# Tuning an antibody against acyl carrier protein

Acyl carrier protein is a small, acidic protein that ferries growing fatty acid chains between enzymes. The site targeted here by an antibody Fv was a long loop and the helical stretches around it.

Target sequence: MASVEEKVKQIIVEQLGVDEGEVTPNASFVDDLGADSLDTVELVMAFEEAFEIEIPDEDAEKIRTVKDAVDYITAHAKGGK

Starting antibody: VH: QVQLQESGPGLVKPSETLSLTCTVSGFSVGKNTWHWVRQAPGKGLEWLGVIFKTGRTNYNTPFTSRLTISVDTSKNQFSLKLSSVTAADTAVYYCAREDDGPFDHWGQGTLVTVSS VL: EIVLTQSPDFQSVTPKEKVTITCRASQSIDSYLHWYQQKPDQSPKLLIKHASELASGIPSRFSGSGSGTDFTLTINSLEAEDAATYYCQQSYSLMKTFGQGTKLEIK

A model of the two together, with the target as the first chain:
């Protein structure tokens, strides 16, 4: 069973077209992984779909690194419970 | 069988550009992640930078203005150029492959001396 | 920048003894910590990946443990060939860093 970390990494690789080696825990989506504003919106939507959660805009603004995403999803997985 | 081999001039004059090439066999240079690491005589390992499969690079902060890492897929090589060198750049230079974090394959290293 | 501090800097050891080397990170790096062995005039050689996973071809007397900020490399029955300098390296960040090294010599 793939961990939250493994699934998040795979989604980032697919959505951003980056190398798995670029997806380090403290990598910034914008500064390190080259995401623009559209990419970040699409990435958040992909996380919502894959983990069946809702990410409010105010929370999405705080998700700037790979680790931010993993931590958020770990806390909210399975319908935001 | 993976092999990495550094090549280039062993002596470089101050203010000039240090230029090294890593020749790769056993792996496609375009399908892997490559690093340069150096070691000044008697000192520890210092990470210089990386080039990813995507062609993107990331350089250690002190070197961002002087360092260029590039790939030549036709020759299965990747390269390092370090401009404006001083005696502080005298070191053994290693090329290395990353496998999901650690560097699992290293070249033999080549000593580059910066001297007048 | 993530600073890795190794301890001790130098250790003189007797064959067959258990040797412990530590690496402390300036912030949590989860398990993104790797260990290398470097013998004189040789390239570094990967020993341990991801804190505790033994690299291919490495003798089982080597082991690694830890997570977060405190990591340990253990050599469970030292052999003469283990005289070398050992480095930890983190891959938690895109900017990689190494510890300053720990030199082991055989008495």
């Amino acid at each position: 069973m793939a961990s939250v970390e493994e699934k998040v990494k795979q989604i980032i690789v697919e959505q951003l077209g980056v190398d798995e080696g670029e997806v380090t825990p403290n990598a910034s989506f914008v500064d390190d992984l080259g995401a623009d504003s559209l990419d970040t919106v699409e990435l958040v939507m992909a996380f919502e779909e894959a983990f069946e959660i809702e990410i409010p805009d105010e929370d999405a603004e705080k998700i700037r690194t790979v680790k931010d995403a993993v931590d958020y999803i770990t806390a909210h997985a399975k319908g935001g419970k | 069988q993976v092999q990495l081999q550094e090549s280039g001039p062993g002596l470089v004059k101050p203010s000039e550009t240090l230029s090294l090439t890593c020749t790769v066999s056993g792996f496609s240079v375009g399908k892997n992640t490559w690093h340069w690491v150096r070691q000044a005589p008697g000192k520890g390992l210092e990470w210089l930078g990386v080039i990813f499969k995507t062609g993107r690079t990331n350089y250690n902060t002190p070197f961002t203005s002087r360092l260029t890492i590039s790939v030549d897929t036709s020759k299965n090589q990747f390269s390092l150029k370090l401009s404006s060198v001083t005696a502080a750049d005298t070191a053994v230079y290693y090329c290395a492959r990353e496998d999901d974090g650690p560097f699992d394959h290293w070249g033999q290293g080549t000593l580059v001396t910066v001297s007048s | 920048e993530i600073v890795l501090t190794q301890s001790p800097d130098f250790q003189s050891v007797t064959p067959k003894e258990k040797v412990t080397i530590t690496c402390r990170a300036s912030q949590s790096i989860d398990s993104y910590l790797h260990w290398y062995q470097q013998k004189p005039d040789q390239s570094p050689k990967l020993l341990i990946k991801h804190a505790s996973e033994l690299a291919s071809g490495i003798p089982s007397r080597f082991s690694g443990s830890g997570s977060g900020t405190d990591f340990t490399l253990t050599i469970n029955s030292l052999e003469a060939e283990d005289a070398a300098t050992y480095y930890c390296q983190q891959s938690y960040s895109l900017m990689k860093t190494f510890g300053q090294g720990t030199k082991l010599e055989i008495k």

Residues are numbered sequentially along each chain, not by an antibody scheme. All structures and outcomes here were predicted by computer, and none was tested experimentally.

In the starting model, the heavy chain met target Asp19, Gly21, Glu22 and Asp32, mostly through CDR-H2, while heavy Asp100 formed a salt bridge with target Lys9. The light chain covered target Thr24, Pro25 and Asn26 and reached Glu5 and Lys67. Each trial mutated the best design so far, called the parent, and was compared with it.

## Trial 1: heavy Phe52 to Tyr, light Leu94 to Ile

Mutating heavy Phe52 to Tyr and light Leu94 to Ile left the ranking about the same. Tyrosine lay against target Asp19, Gly21 and Glu22, just as phenylalanine had. Isoleucine, in CDR-L3, kept leucine's contacts with target Thr24 and Asp32 but lost Glu22, and heavy Thr54 lost hold of target Val18 and Glu22. The starting design remained the parent.

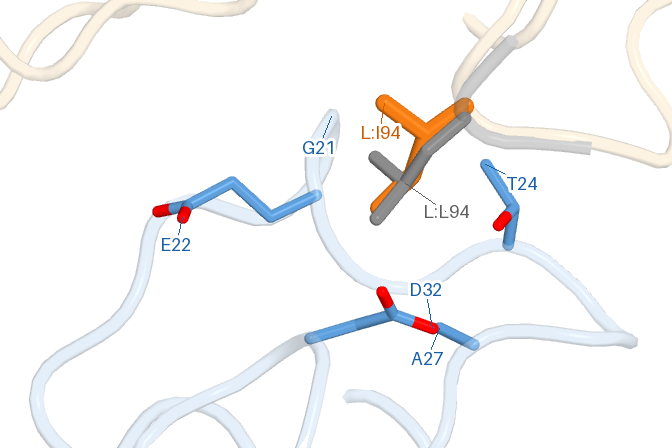
Light Leu94 to Ile, with the old side chain in gray, the new one in orange, and target residues including Glu22, Thr24 and Asp32 in blue. The close-ups each come from a single predicted structure, whose polar contacts are dashed; the text counts only contacts that most of the models share.

## Trial 2: light Asp30 to Glu

Light Asp30 to Glu, in CDR-L1, made no real difference and was not kept. The longer acid preserved the salt bridge to target Lys67, although it also came near the like charge of target Glu5.

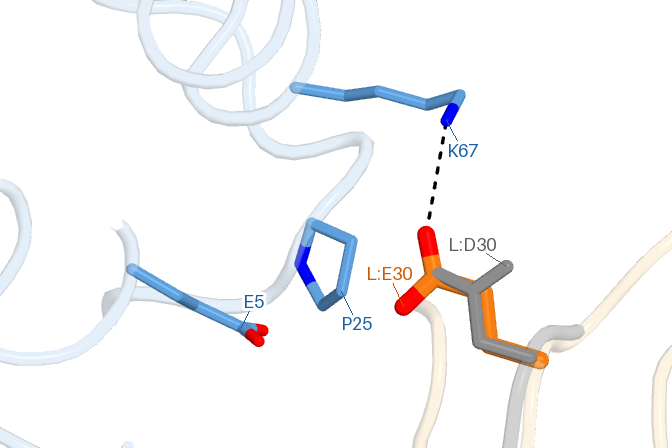
Light Asp30 to Glu beside target Glu5, Pro25 and Lys67.

## Trial 3: heavy Phe52 to Tyr, heavy Asn58 to Arg

Heavy Phe52 to Tyr combined with heavy Asn58 to Arg ranked higher and became the parent. Asparagine had made no lasting contact, whereas the long, positive arginine formed a salt bridge with target Glu22 and a hydrogen bond to the backbone of target Asp32. Tyrosine again matched phenylalanine's contacts.

Elsewhere, light Leu94 picked up target Ala27, heavy Thr33 lost its hydrogen bond to target Asp19, and heavy Thr54 let go of target Val18 and Glu22. The arginine's new bonds offered a plausible explanation, but neither mutation was tried alone, so the gain belonged to the pair.

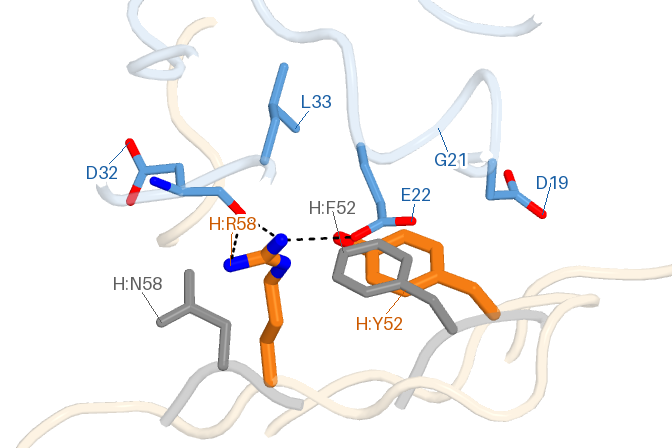
Heavy Phe52 to Tyr and Asn58 to Arg with target Asp19, Gly21, Glu22 and Asp32.

## Trial 4: heavy Lys53 to Arg

Heavy Lys53 to Arg ranked level with the parent and was set aside. Both side chains rested against target Asp19, and the salt bridge moved from target Glu20 to Asp19, apparently an even trade between neighboring acids.

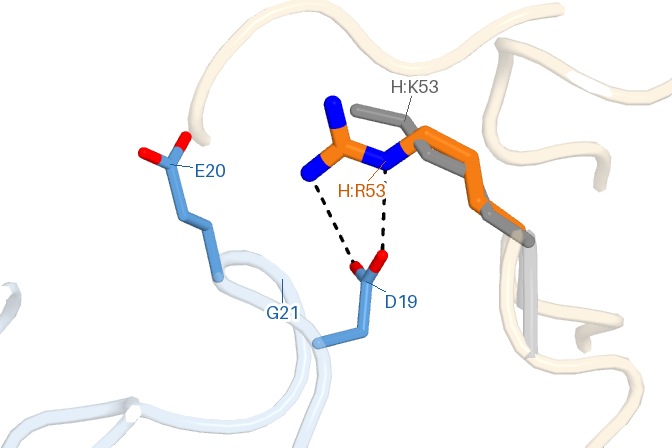
Heavy Lys53 to Arg near target Asp19, Glu20 and Gly21.

## Trial 5: heavy Thr54 to Tyr

Changing heavy Thr54 to Tyr brought a predicted loss. Threonine had touched target Asp19, and tyrosine added Val18 to that, so the contacts alone did not explain the result. A bulky ring may have been awkward at this point in CDR-H2.

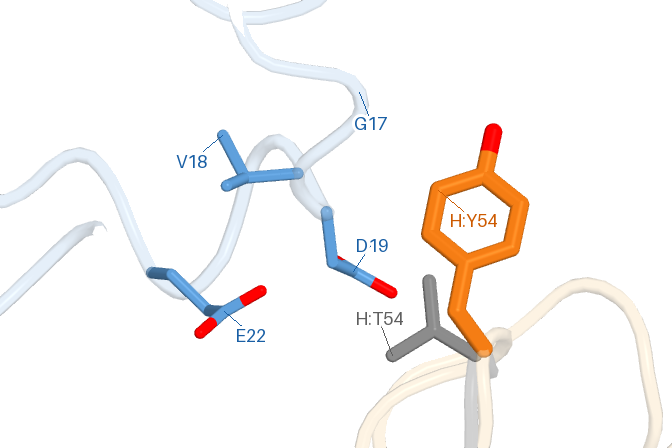
Heavy Thr54 to Tyr with target Gly17, Val18, Asp19 and Glu22.

## Trial 6: heavy Arg58 to Gln, light Tyr32 to Asn

With heavy Arg58 to Gln and light Tyr32 to Asn, the design ranked far lower, and the antibody could not be placed reliably on the target. The mutations removed the charge that had paired with target Glu22 and the ring that had covered target Pro25. Either loss, or both, could have been responsible.

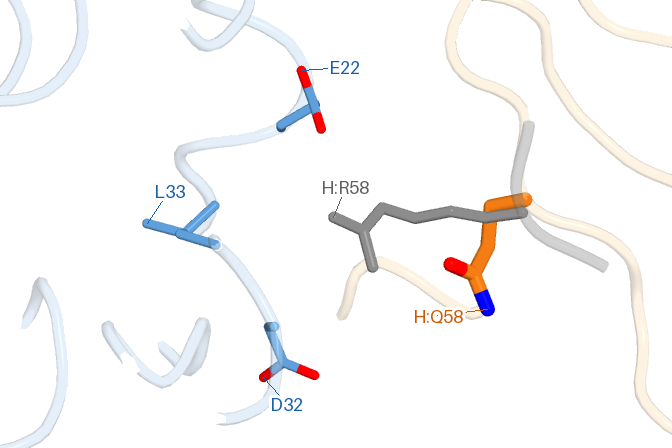
Heavy Arg58 to Gln near target Glu22, Asp32 and Leu33.

## Trial 7: heavy Tyr52 to Arg

Heavy Tyr52 to Arg ranked far worse. Arginine made a salt bridge with target Asp19 and still touched Glu22, but gave up the ring's contact with Gly21. Heavy Arg58 also lost its salt bridge to target Glu22, and light Tyr92 its contact with target Lys67. A flat ring probably suited the exposed backbone around the glycine better than another charge in an already positive loop.

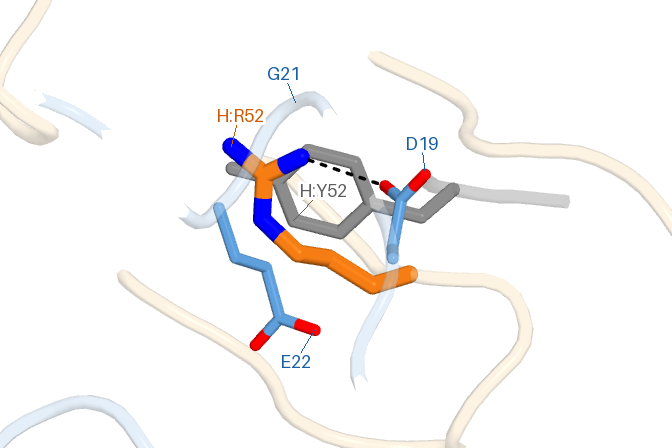
Heavy Tyr52 to Arg facing target Asp19, Gly21 and Glu22.

## Trial 8: heavy Thr33 to Ile

Heavy Thr33 to Ile, in CDR-H1, gave a predicted gain and was carried forward. Having lost its original hydrogen bond, the parent's threonine only grazed target Asp19. Isoleucine, similarly branched but larger and nonpolar, settled against that residue. Filling the space seemed more useful than keeping a hydroxyl with no partner on the target.

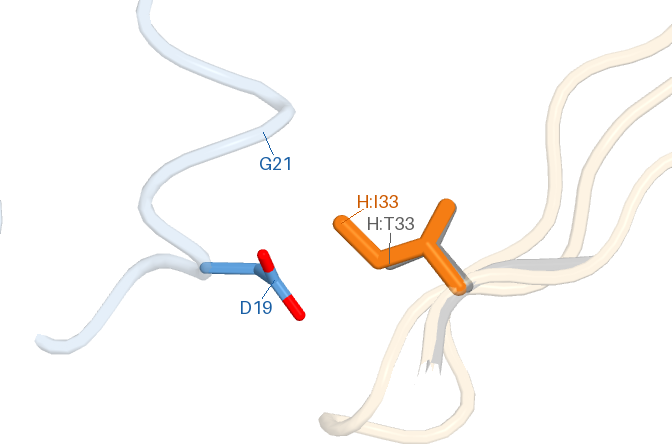
Heavy Thr33 to Ile beside target Asp19 and Gly21.

## Trial 9: heavy Arg56 to Gln

The design ranked lower after heavy Arg56 was mutated to Gln. Arginine had formed a salt bridge with target Glu22 and a hydrogen bond to the backbone of target Asp32. The shorter, neutral glutamine merely leaned against Glu22, which suggested that charge and reach mattered here.

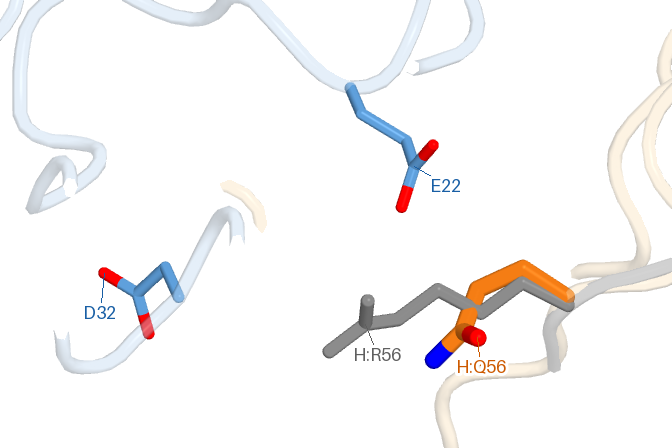
Heavy Arg56 to Gln with target Glu22 and Asp32.

## Trial 10: heavy Lys53 to Arg

Heavy Lys53 to Arg, now made in a design carrying heavy Ile33, ranked better and became the parent. Like lysine, arginine lay against target Asp19, formed a salt bridge with it and hydrogen-bonded to it through the antibody backbone. Lysine's salt bridge to target Glu20 disappeared, so the contacts did not account for the gain. The same mutation had been neutral in trial 4, suggesting that its value depended on the other residues around Asp19.

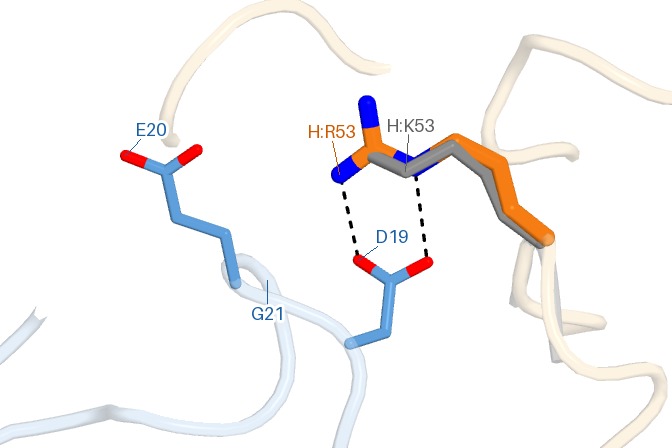
Heavy Lys53 to Arg alongside target Asp19, Glu20 and Gly21.

## Trial 11: heavy Arg58 to Asn, light Tyr32 to Phe

Reverting heavy Arg58 to Asn while mutating light Tyr32 to Phe produced a large predicted loss. Phenylalanine kept the ring against target Pro25, but asparagine replaced none of arginine's bonds to target Glu22 and Asp32. That pointed toward heavy position 58, although a cost from removing the tyrosine hydroxyl could not be excluded.

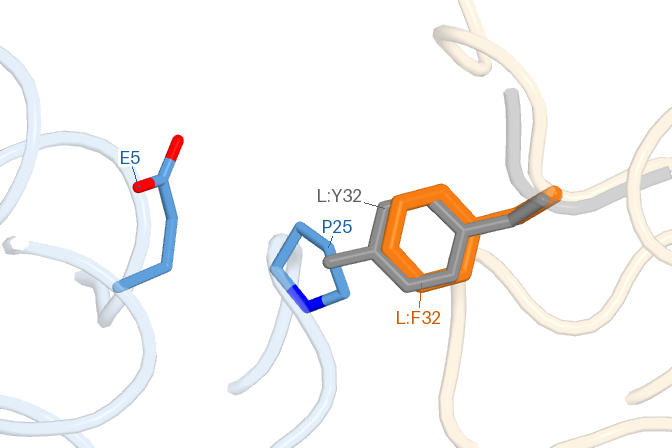
Light Tyr32 to Phe near target Glu5 and Pro25.

## Trial 12: light Ser93 to Arg, light Leu94 to Gly

Light Ser93 to Arg together with light Leu94 to Gly ranked far worse, leaving the antibody's position uncertain. In the parent, serine had only brushed target Thr24 and Asn26, while leucine sat against Glu22 and Asp32. Arginine may have crowded the interface, and glycine may have left a gap or loosened CDR-L3.

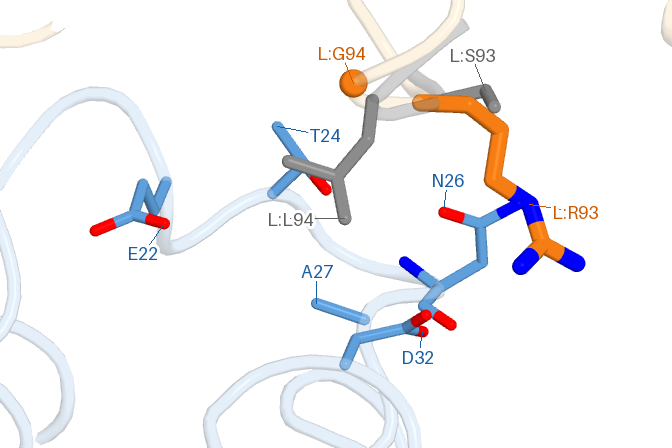
Light Ser93 to Arg and Leu94 to Gly, laid onto the parent's pose, with target Glu22, Thr24, Asn26 and Asp32.

## Trial 13: light Leu94 to Thr

Light Leu94 to Thr lowered the ranking. Threonine kept the contact with target Glu22 but exchanged Asp32 for Thr24. Since isoleucine had reached Asp32 and been tolerated as part of trial 1, this position appeared to prefer a larger nonpolar side chain.

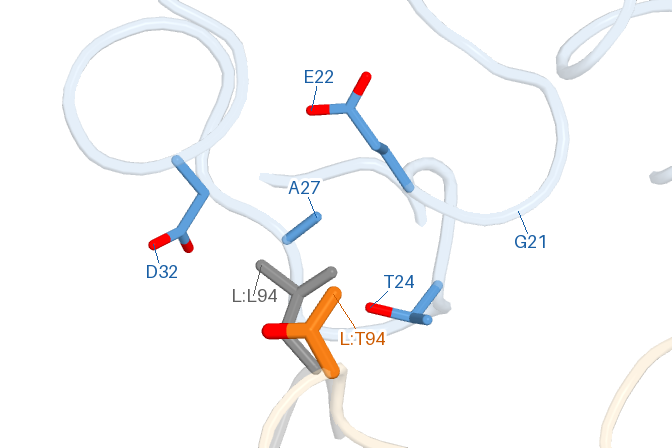
Light Leu94 to Thr among target Glu22, Thr24, Ala27 and Asp32.

## Trial 14: light Glu53 to Thr

Light Glu53 to Thr left the ranking essentially unchanged, and the parent stayed. Neither side chain at this CDR-L2 position consistently reached the target, which probably explained why removing the charge mattered so little. Light Leu94 gained a contact with target Ala27, to no evident benefit.

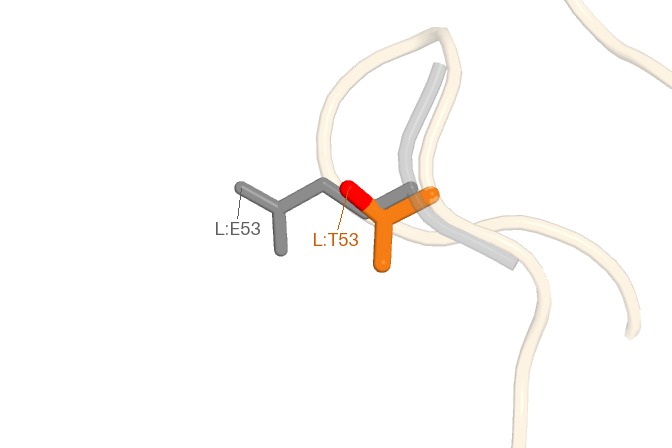
Light Glu53 to Thr, with no target residue close enough to be drawn.

## Trial 15: light Asp30 to Arg

Mutating light Asp30 to Arg caused a large predicted loss and gave no dependable model of the complex. Aspartate had paired with target Lys67, so arginine would likely have set one positive charge against another. The tolerance of glutamate in trial 2 also fitted a preference for an acid here.

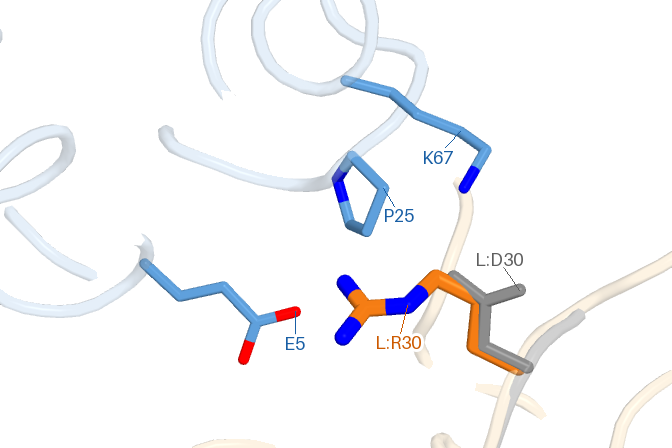
Light Asp30 to Arg, overlaid on the parent's pose, near target Glu5, Pro25 and Lys67.

## Trial 16: heavy Arg53 to Ile, light Tyr92 to Leu

The pairing of heavy Arg53 to Ile with light Tyr92 to Leu ranked far lower. Isoleucine retained the packing and backbone hydrogen bond with target Asp19 but could not form the salt bridge, and heavy Arg58 lost its own to target Glu22. Leucine kept tyrosine's contacts with target Pro25 and Asn26 and added a hydrogen bond between its backbone and that of Asn26. The lost charge pairs were a plausible cause, though the missing ring may also have mattered.

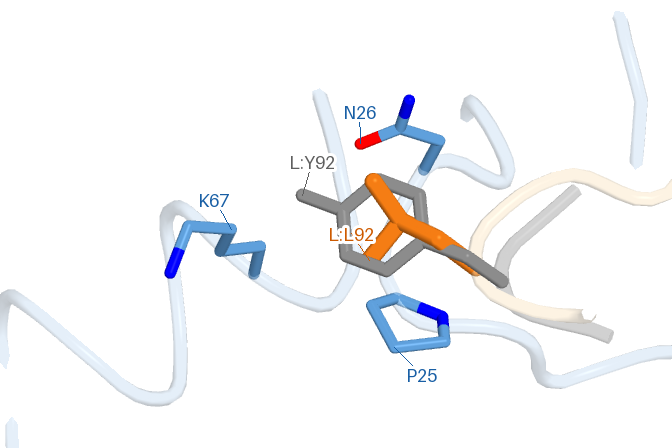
Light Tyr92 to Leu with target Pro25, Asn26 and Lys67.

## Trial 17: light Ser93 to Trp

Light Ser93 to Trp ranked far worse, and no trustworthy arrangement of the complex emerged. Serine had sat just within reach of target Thr24 and Asn26, probably leaving too little room for tryptophan. The result with arginine in trial 12 was consistent with that reading.

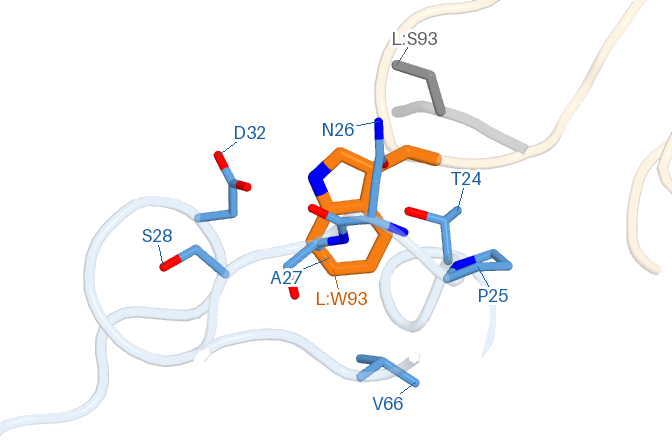
Light Ser93 to Trp, placed on the parent's pose, with target Thr24, Pro25, Asn26 and Ala27.

## The final design

The best design came from trial 10: VH: QVQLQESGPGLVKPSETLSLTCTVSGFSVGKNIWHWVRQAPGKGLEWLGVIYRTGRTRYNTPFTSRLTISVDTSKNQFSLKLSSVTAADTAVYYCAREDDGPFDHWGQGTLVTVSS VL: EIVLTQSPDFQSVTPKEKVTITCRASQSIDSYLHWYQQKPDQSPKLLIKHASELASGIPSRFSGSGSGTDFTLTINSLEAEDAATYYCQQSYSLMKTFGQGTKLEIK

It ranked far higher than the start, and its interface was predicted with confidence. It carried Thr33 to Ile, Phe52 to Tyr, Lys53 to Arg and Asn58 to Arg, all in the heavy chain.

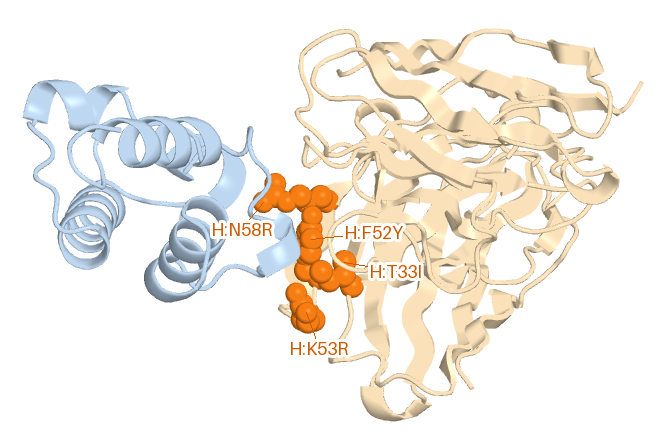
The final complex, with the target in pale blue, the antibody in pale orange and the side chains that differ from the start as orange spheres.

## What this target wants from a binder

The predictions favored charges matched to their local partners. On the acidic side, that meant arginine at heavy 53 for target Asp19, and arginines at heavy 56 and 58 for target Glu22 and the Asp32 backbone. Target Lys67 was best met by an acid at light 30. Heavy Asp100 likewise paired with target Lys9, though it was never varied.

Around those charges, the favored design used close packing: isoleucine at heavy 33 against target Asp19, an aromatic ring at heavy 52 over Gly21, and a sizable nonpolar side chain at light 94. Light Tyr32 and Tyr92 covered target Pro25, but neither was mutated alone, so their individual worth remained uncertain.

The predictions argued against bulky residues at heavy 54 and light 93, against neutralizing the CDR-H2 arginines, and against adding positive charge simply because the target is acidic. Arginine at heavy 52 or light 30 brought a large predicted loss.